Client: The target is the ribonuclease P protein component from Coprobacter.

Target sequence: MANFKLTQAERLCGKKRIDALFTSGNSFIVYPYRIVYRSASDTDNVPVSMFVSIPKKRFKRAVKRNLIRRRIKEAYRKNKHILTDTLQSQETALDMAILYLDREILDYQTLEKKLKDLLQKLKEKVCKESCEKNLPKPNDS

Starting minibinder: NELMELIIFMIFILIRMIEKLIDAIEDGDKKEAKRSYEMTETFYYVLEDPIEEELEAQAAEAQ

The predicted pose of the binder on its target:
Amino acid sequence: MANFKLTQAERLCGKKRIDALFTSGNSFIVYPYRIVYRSASDTDNVPVSMFVSIPKKRFKRAVKRNLIRRRIKEAYRKNKHILTDTLQSQETALDMAILYLDREILDYQTLEKKLKDLLQKLKEKVCKESCEKNLPKPNDS
Amino acid sequence: NELMELIIFMIFILIRMIEKLIDAIEDGDKKEAKRSYEMTETFYYVLEDPIEEELEAQAAEAQ
């Protein structure tokens, strides 16, 4: 299975991207998630760069934090097309961070359902921003 | 070192977020003040874990 790793070079680029994300980004809640997002340059050749944060103050055991993080990442992998298809068709990219808000480990079905709702709402916000800059492309699907 | 860089990075960002919050309050922009406060709170939670992990590592080395 693929592992999530950061190199020193990614960490330096990550600092500037994290700075921009939180100082200039937007946020909303679809419980149990708070999301922070920001339009990004597409220099990374990926439509979405993201991370998931599980507060250590609410989940002191790393085993529990890793379980929740893995569930959220799996739900994202299964459903990311809801957002990424739109980003790719509009040739835009997004940076985002997902913060888990619940004090309990929610079951996978609930995590996935709410993540799908989150991605749909984010898609709507991204489309609205793109329409303000450009008209929708009249292309065949 | 890594702890120093992390703390400096976070302090710098927090200062800028607080300045944006103060500006929004002074301007009477309630929507931006709410946005700025929520972003500051989120940033605090997001970076909490790396700070605690680095502090624990340094405390263990001092033992």

Consultant: All structures and effects on binding described here come from computation, and none has been measured.

Client: What does Ala62Glu do in the binder?

Consultant: Predicted binding is essentially unchanged. Neither side chain at this second-helix position holds a contact with the target, though binder Tyr45 loses touch with target Pro55. The starting design remains the reference.

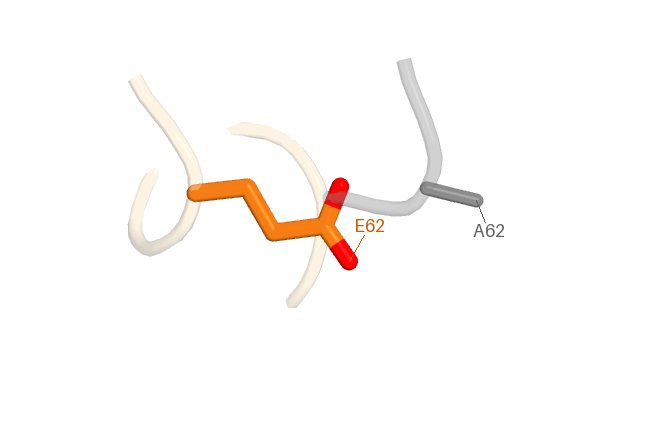
Ala62Glu, with the old side chain in gray and the new in orange; target residues, blue in close-ups, are too distant to appear. Here and below, any dashes link polar atoms that lie close in one sampled model; the text goes by what most predictions agree on, which may be fewer bonds.

Client: What about Met39Leu, Glu41Tyr and Asp49Gln together?

Consultant: Computed binding holds level, so the reference stays. Met39 lies against target Phe22, Gly25 and Val36, while the shorter leucine reaches only Val36. Position 41 is free either way. Gln49 trades a hydrogen bond to the backbone of target Lys56 for bonds to Ser53, Arg69 and the Ile54 backbone. Losses and gains may cancel.

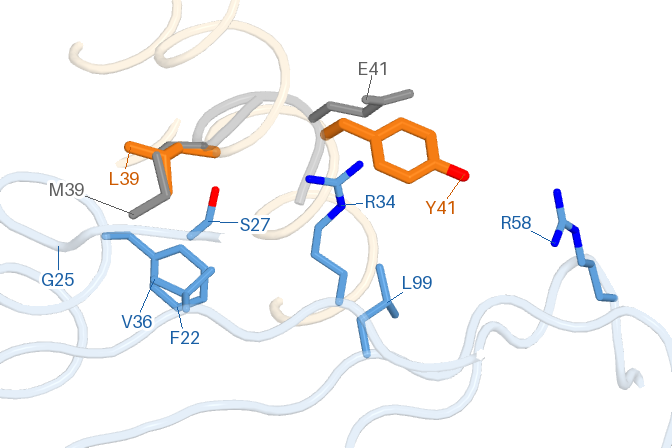
Met39Leu and Glu41Tyr near target Phe22, Gly25, Arg34 and Val36.

Client: And Pro50Leu?

Consultant: It is predicted to strengthen binding greatly, and becomes the reference. Proline makes no lasting contact, whereas leucine rests against Phe51 on a target strand. Leucine also restores a backbone NH, which probably steadies the second helix. Binder Asp49 gains a salt bridge to target Arg69, and binder Glu41 replaces Glu38 as the charge partner of target Arg34.

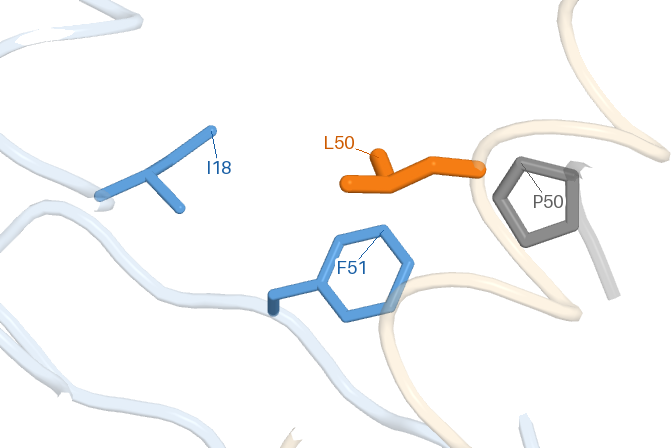
Pro50Leu beside target Ile18 and Phe51.

Client: How does a candidate with Val46Ala, Glu48Arg and Asp49Ala fare?

Consultant: Computed binding drops sharply, and it is set aside. In the reference, Val46 touches target Phe22 and Phe51, Glu48 bonds to the target's Lys56 backbone, and Asp49 engages target Ser53, Ile54 and Arg69. The candidate has no reliable placement, so its contacts cannot be read. Shrinking a nonpolar side chain and removing acids from a basic neighborhood could both hurt.

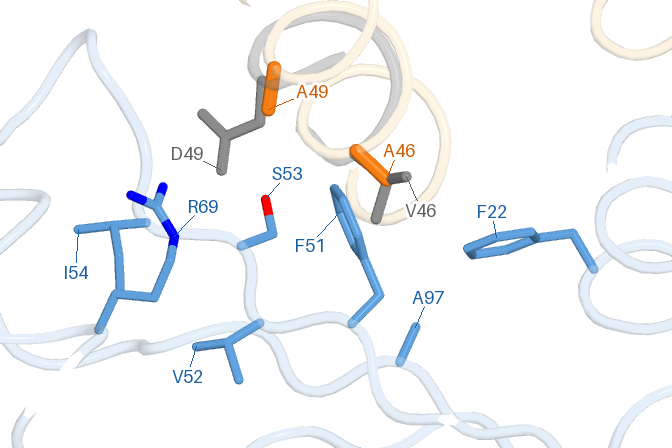
Asp49Ala and Val46Ala with target Phe22, Phe51, Ser53, Ile54 and Arg69.

Client: What happens with Met10Ile, in the first helix?

Consultant: Binding is predicted to weaken, so Met10 stays. Methionine reaches target Ile18, and isoleucine does not. Binder Val46, Asp49 and Leu50 also come away from target Phe51, suggesting that the shorter, branched side chain alters how both helices sit.

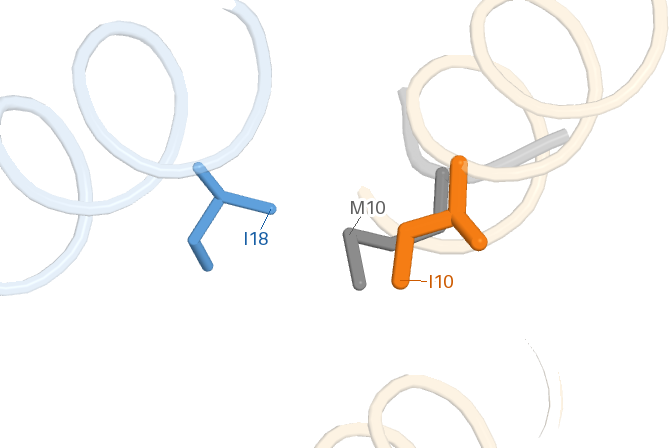
Met10Ile next to target Ile18.

Client: Suppose we combine Met39Gly, Phe43Ile and Glu53Gln?

Consultant: Computed binding goes down, and the reference stands. Glycine gives up most of methionine's contact with target Phe22, Gly25 and Val36, and tends to loosen helices. Ile43 still meets target Phe22, but Gln53 loses the glutamate's contact with target Phe51. Glycine is a plausible culprit, though its effect is not isolated.

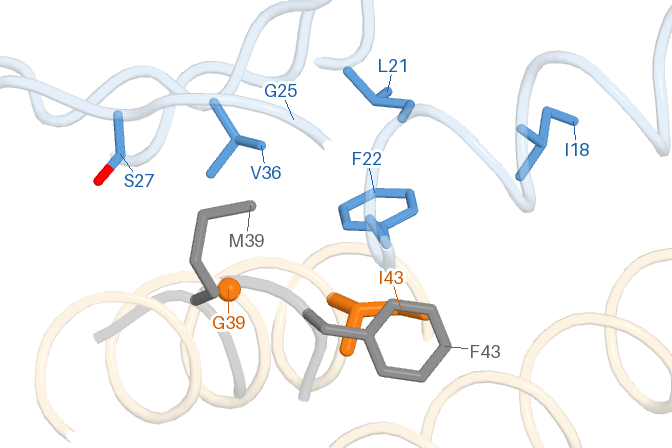
Met39Gly and Phe43Ile near target Phe22, Gly25 and Val36.

Client: How about Glu2Met, Arg35Ala and Tyr45Phe?

Consultant: They make no appreciable difference to predicted binding and are not kept. Met2 replaces a salt bridge to target Arg11 with simple contact, and Ala35 loses a hydrogen bond to the target's Gly25 backbone. Phe45, like tyrosine, lies against target Pro55 and Leu99 and bonds through its backbone to Ser53, so the hydroxyl looks dispensable.

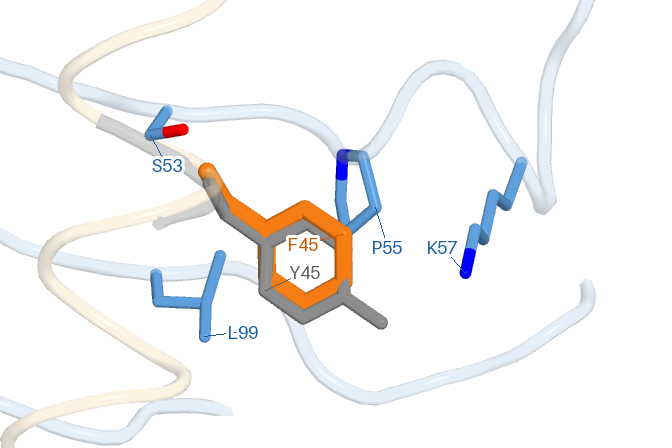
Tyr45Phe among target Ser53, Pro55, Lys57 and Leu99.

Client: What do Arg16Met, Val46Ile and Glu53Pro give?

Consultant: A large fall in computed binding rules this candidate out. Met16 cannot form arginine's salt bridge with target Asp19. Ile46 keeps target Phe22 but loses Phe51, which position 53 also releases. Proline may additionally distort the second helix, and the blame cannot be divided among them.

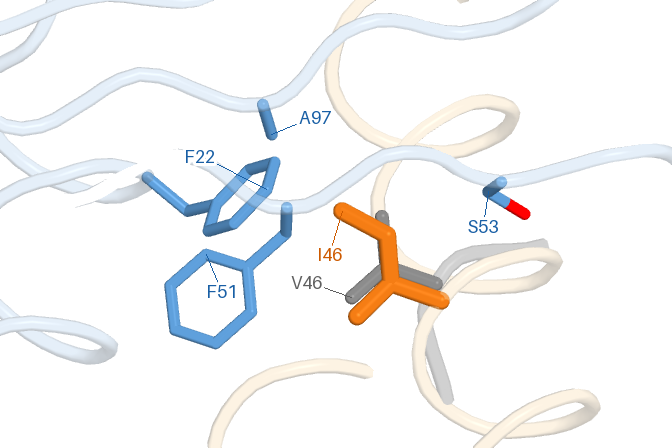
Val46Ile with target Phe22, Phe51, Ser53 and Ala97.

Client: And Leu3Gln, Ile13Leu and Asp27Asn?

Consultant: This set is predicted to strengthen binding, and all three enter the reference. Positions 3 and 27 stay clear of the target. Ile13 touches target Asp19, while leucine, branching farther from the backbone, reaches Ile18 too. That may explain the gain, but the substitutions arrive together and some contacts lapse, including binder Val46 with target Phe22.

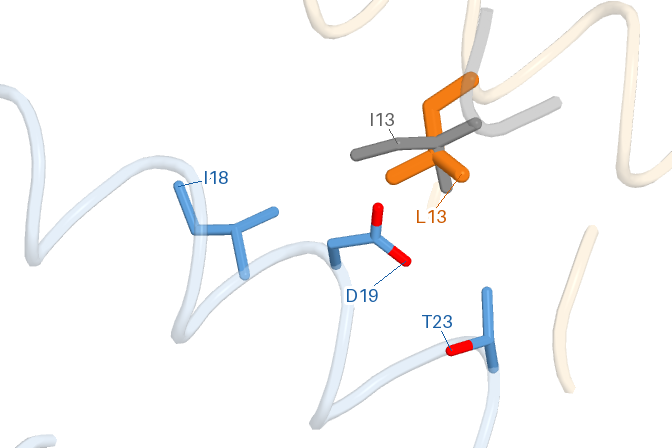
Ile13Leu beside target Ile18, Asp19 and Thr23.

Client: What follows from Glu5Lys, Leu13Thr and Glu38Gln?

Consultant: Predicted binding weakens, so none is adopted. Thr13 hydrogen-bonds to target Asp19 but gives up leucine's nonpolar contact with Ile18. Position 5 still only grazes target Lys15, and position 38 still meets target Arg34. Both of those substitutions make the binder more positive beside basic residues, which could also cost something.

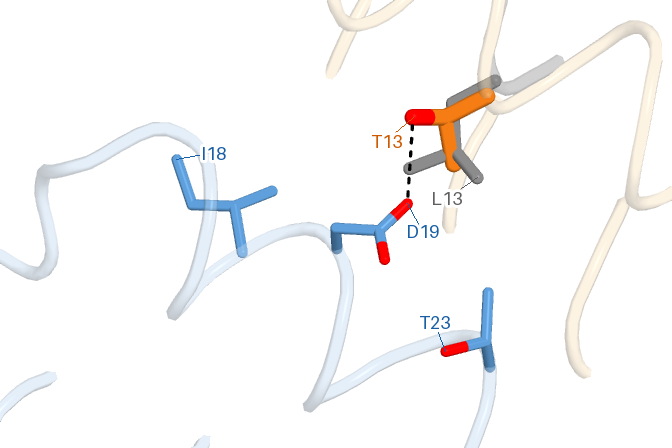
Leu13Thr facing target Ile18, Asp19 and Thr23.

Client: What does Phe43Leu do alone?

Consultant: Computed binding goes up, and Leu43 joins the reference. Both side chains contact target Phe22, but with leucine, binder Met17 reaches target Thr23, binder Lys20 bonds to that residue's backbone, and binder Glu53 pairs with target Arg11. Removing the bulky ring perhaps lets the helices settle more closely.

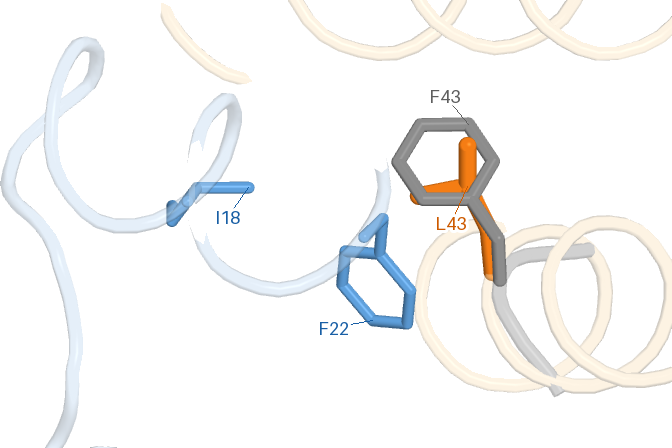
Phe43Leu near target Ile18 and Phe22.

Client: And Gln58Leu?

Consultant: Predicted binding hardly moves, and Gln58 stays. Neither residue engages the target from this late part of the second helix.

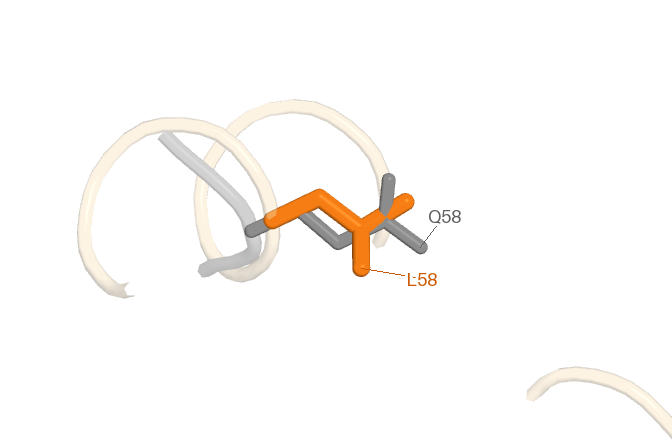
Gln58Leu, with no target residue near enough to draw.

Client: What about Leu43Gln?

Consultant: Computed binding is about the same, so leucine remains. Glutamine still lies against target Phe22. Binder Met39 and Val46 gain contact with that ring, while binder Leu13 and Met17 lose target Ile18 and Thr23. Size and flexibility may therefore matter more here than being nonpolar.

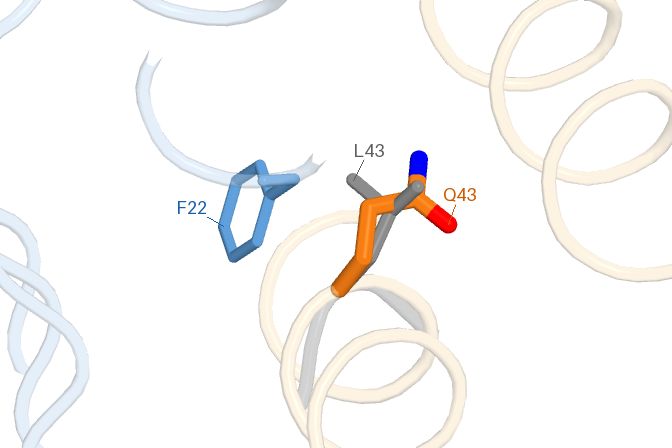
Leu43Gln against target Phe22.

Client: How does Arg35Met fare?

Consultant: It leaves predicted binding level and is not retained. Arginine's hydrogen bond to the target's Gly25 backbone disappears, and methionine only brushes target Ser27. That bond apparently contributes little.

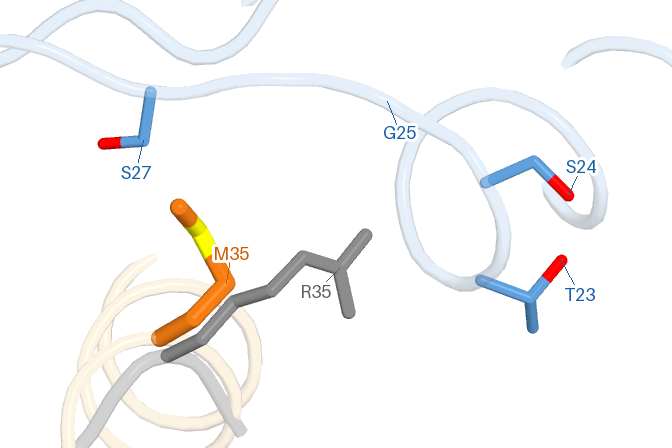
Arg35Met near target Thr23, Ser24, Gly25 and Ser27.

Client: And Glu56Ala?

Consultant: No real shift appears in computed binding, and the reference holds. Glu56 only skims target Ala62, so alanine has little to lose by making no contact.

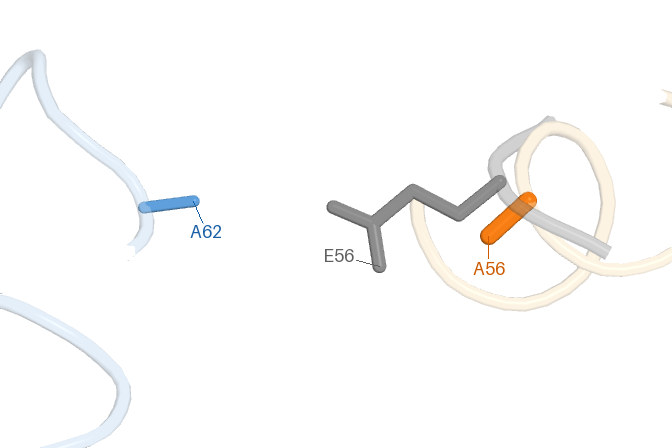
Glu56Ala near target Ala62.

Client: What about Phe12Gly, Leu50Phe and Glu61Ala?

Consultant: Predicted binding stays put, as does the reference. Positions 12 and 61 do not engage the target, and Phe50 meets target Phe51 as leucine does. Either large nonpolar side chain seems to serve, although binder Met17 and Lys20 let go of target Thr23.

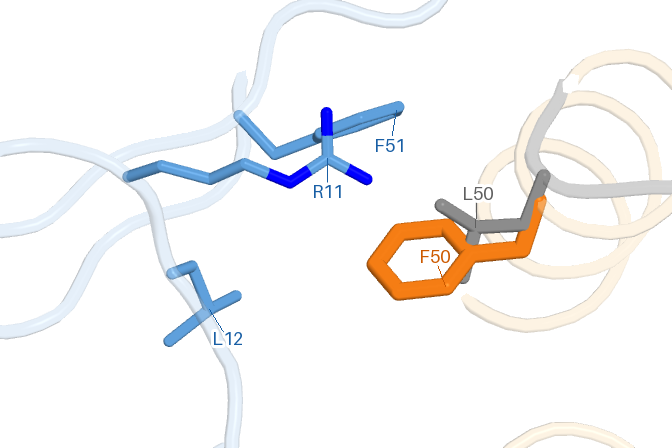
Leu50Phe with target Arg11, Leu12 and Phe51.

Client: What do Glu5Asn, Leu43Glu and Glu48Phe do?

Consultant: They are predicted to weaken binding greatly and are dropped. Position 5 remains only marginally in touch with target Lys15. Glu43 contacts target Phe22 but puts a charge against a nonpolar ring. Phe48 loses glutamate's contact and hydrogen bond with target Lys56, and binder Leu50 leaves target Phe51. The substitution at either 43 or 48 could account for much of this.

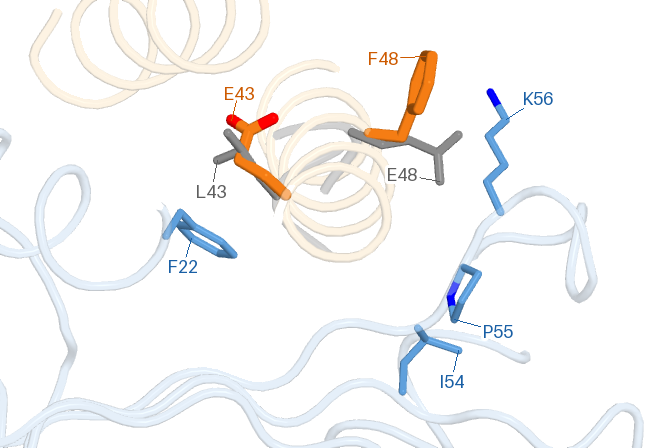
Glu48Phe and Leu43Glu with target Phe22, Ile54, Pro55 and Lys56.

Client: And Phe12Gly by itself?

Consultant: Computed binding is much as before, so Phe12 stays. Neither residue holds a target contact, though this says little about glycine's cost to a real helix.

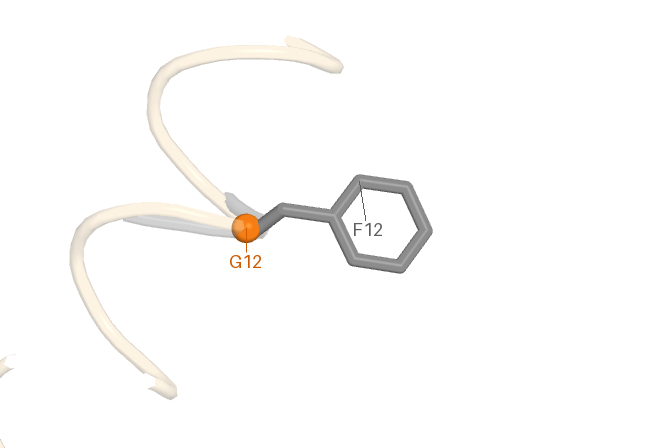
Phe12Gly, with no target residue within drawing range.

Client: What about Asn1Asp, Glu38Gln and Leu43Phe?

Consultant: Computed binding declines, and the reference is kept. Position 1 stays off the target, Gln38 still touches target Arg34, and Phe43 still touches target Phe22. Binder Met17 loses target Thr23, undoing a contact that came with Leu43. This fits the earlier preference for leucine over phenylalanine, though the lost charge at 38 may contribute.

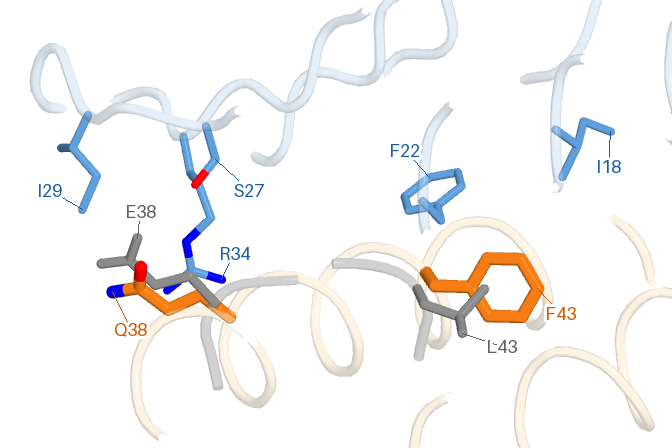
Glu38Gln and Leu43Phe near target Ile18, Phe22 and Arg34.

Client: Which design is best overall?

Consultant: The one carrying Leu3Gln, Ile13Leu, Asp27Asn, Phe43Leu and Pro50Leu. It is predicted to bind far more strongly than the start, with a confidently modelled interface.

Final sequence: NEQMELIIFMIFLLIRMIEKLIDAIENGDKKEAKRSYEMTETLYYVLEDLIEEELEAQAAEAQ

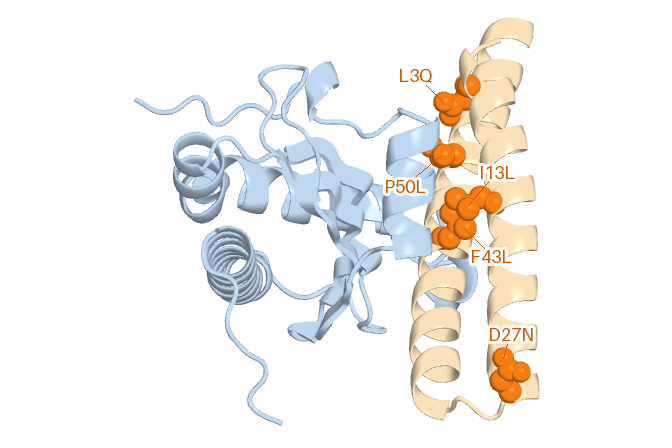
The final complex, with the target pale blue, the binder pale orange and the substituted side chains as orange spheres.

Client: What does this target want from a binder?

Consultant: The predictions favor nonpolar cover for target Ile18, Phe22 and Phe51: methionine at binder position 10, leucine at 13, valine at 46, and leucine or phenylalanine at 50. Position 43 prefers leucine or glutamine to phenylalanine. Methionine or leucine at 39 covers target Val36, and an aromatic ring at 45 covers target Pro55 and Leu99. The clearest single-substitution evidence is at 10, 43 and 50.

Around that patch, the favored design pairs binder Arg16 with target Asp19, and sets binder Glu41, Glu48, Asp49, Glu52 and Glu53 against target Arg34, Lys56, Arg69, Arg65 and Arg11, respectively. Binder positions 12, 35, 56, 58 and 62 look tolerant.

The predictions disfavor proline at binder position 50 and isoleucine at 10. Combined substitutions also suggest avoiding proline at 53, glycine at 39, threonine at 13, a charge at 43, and the loss of Arg16 or of side chains able to hydrogen-bond at 48 and 49.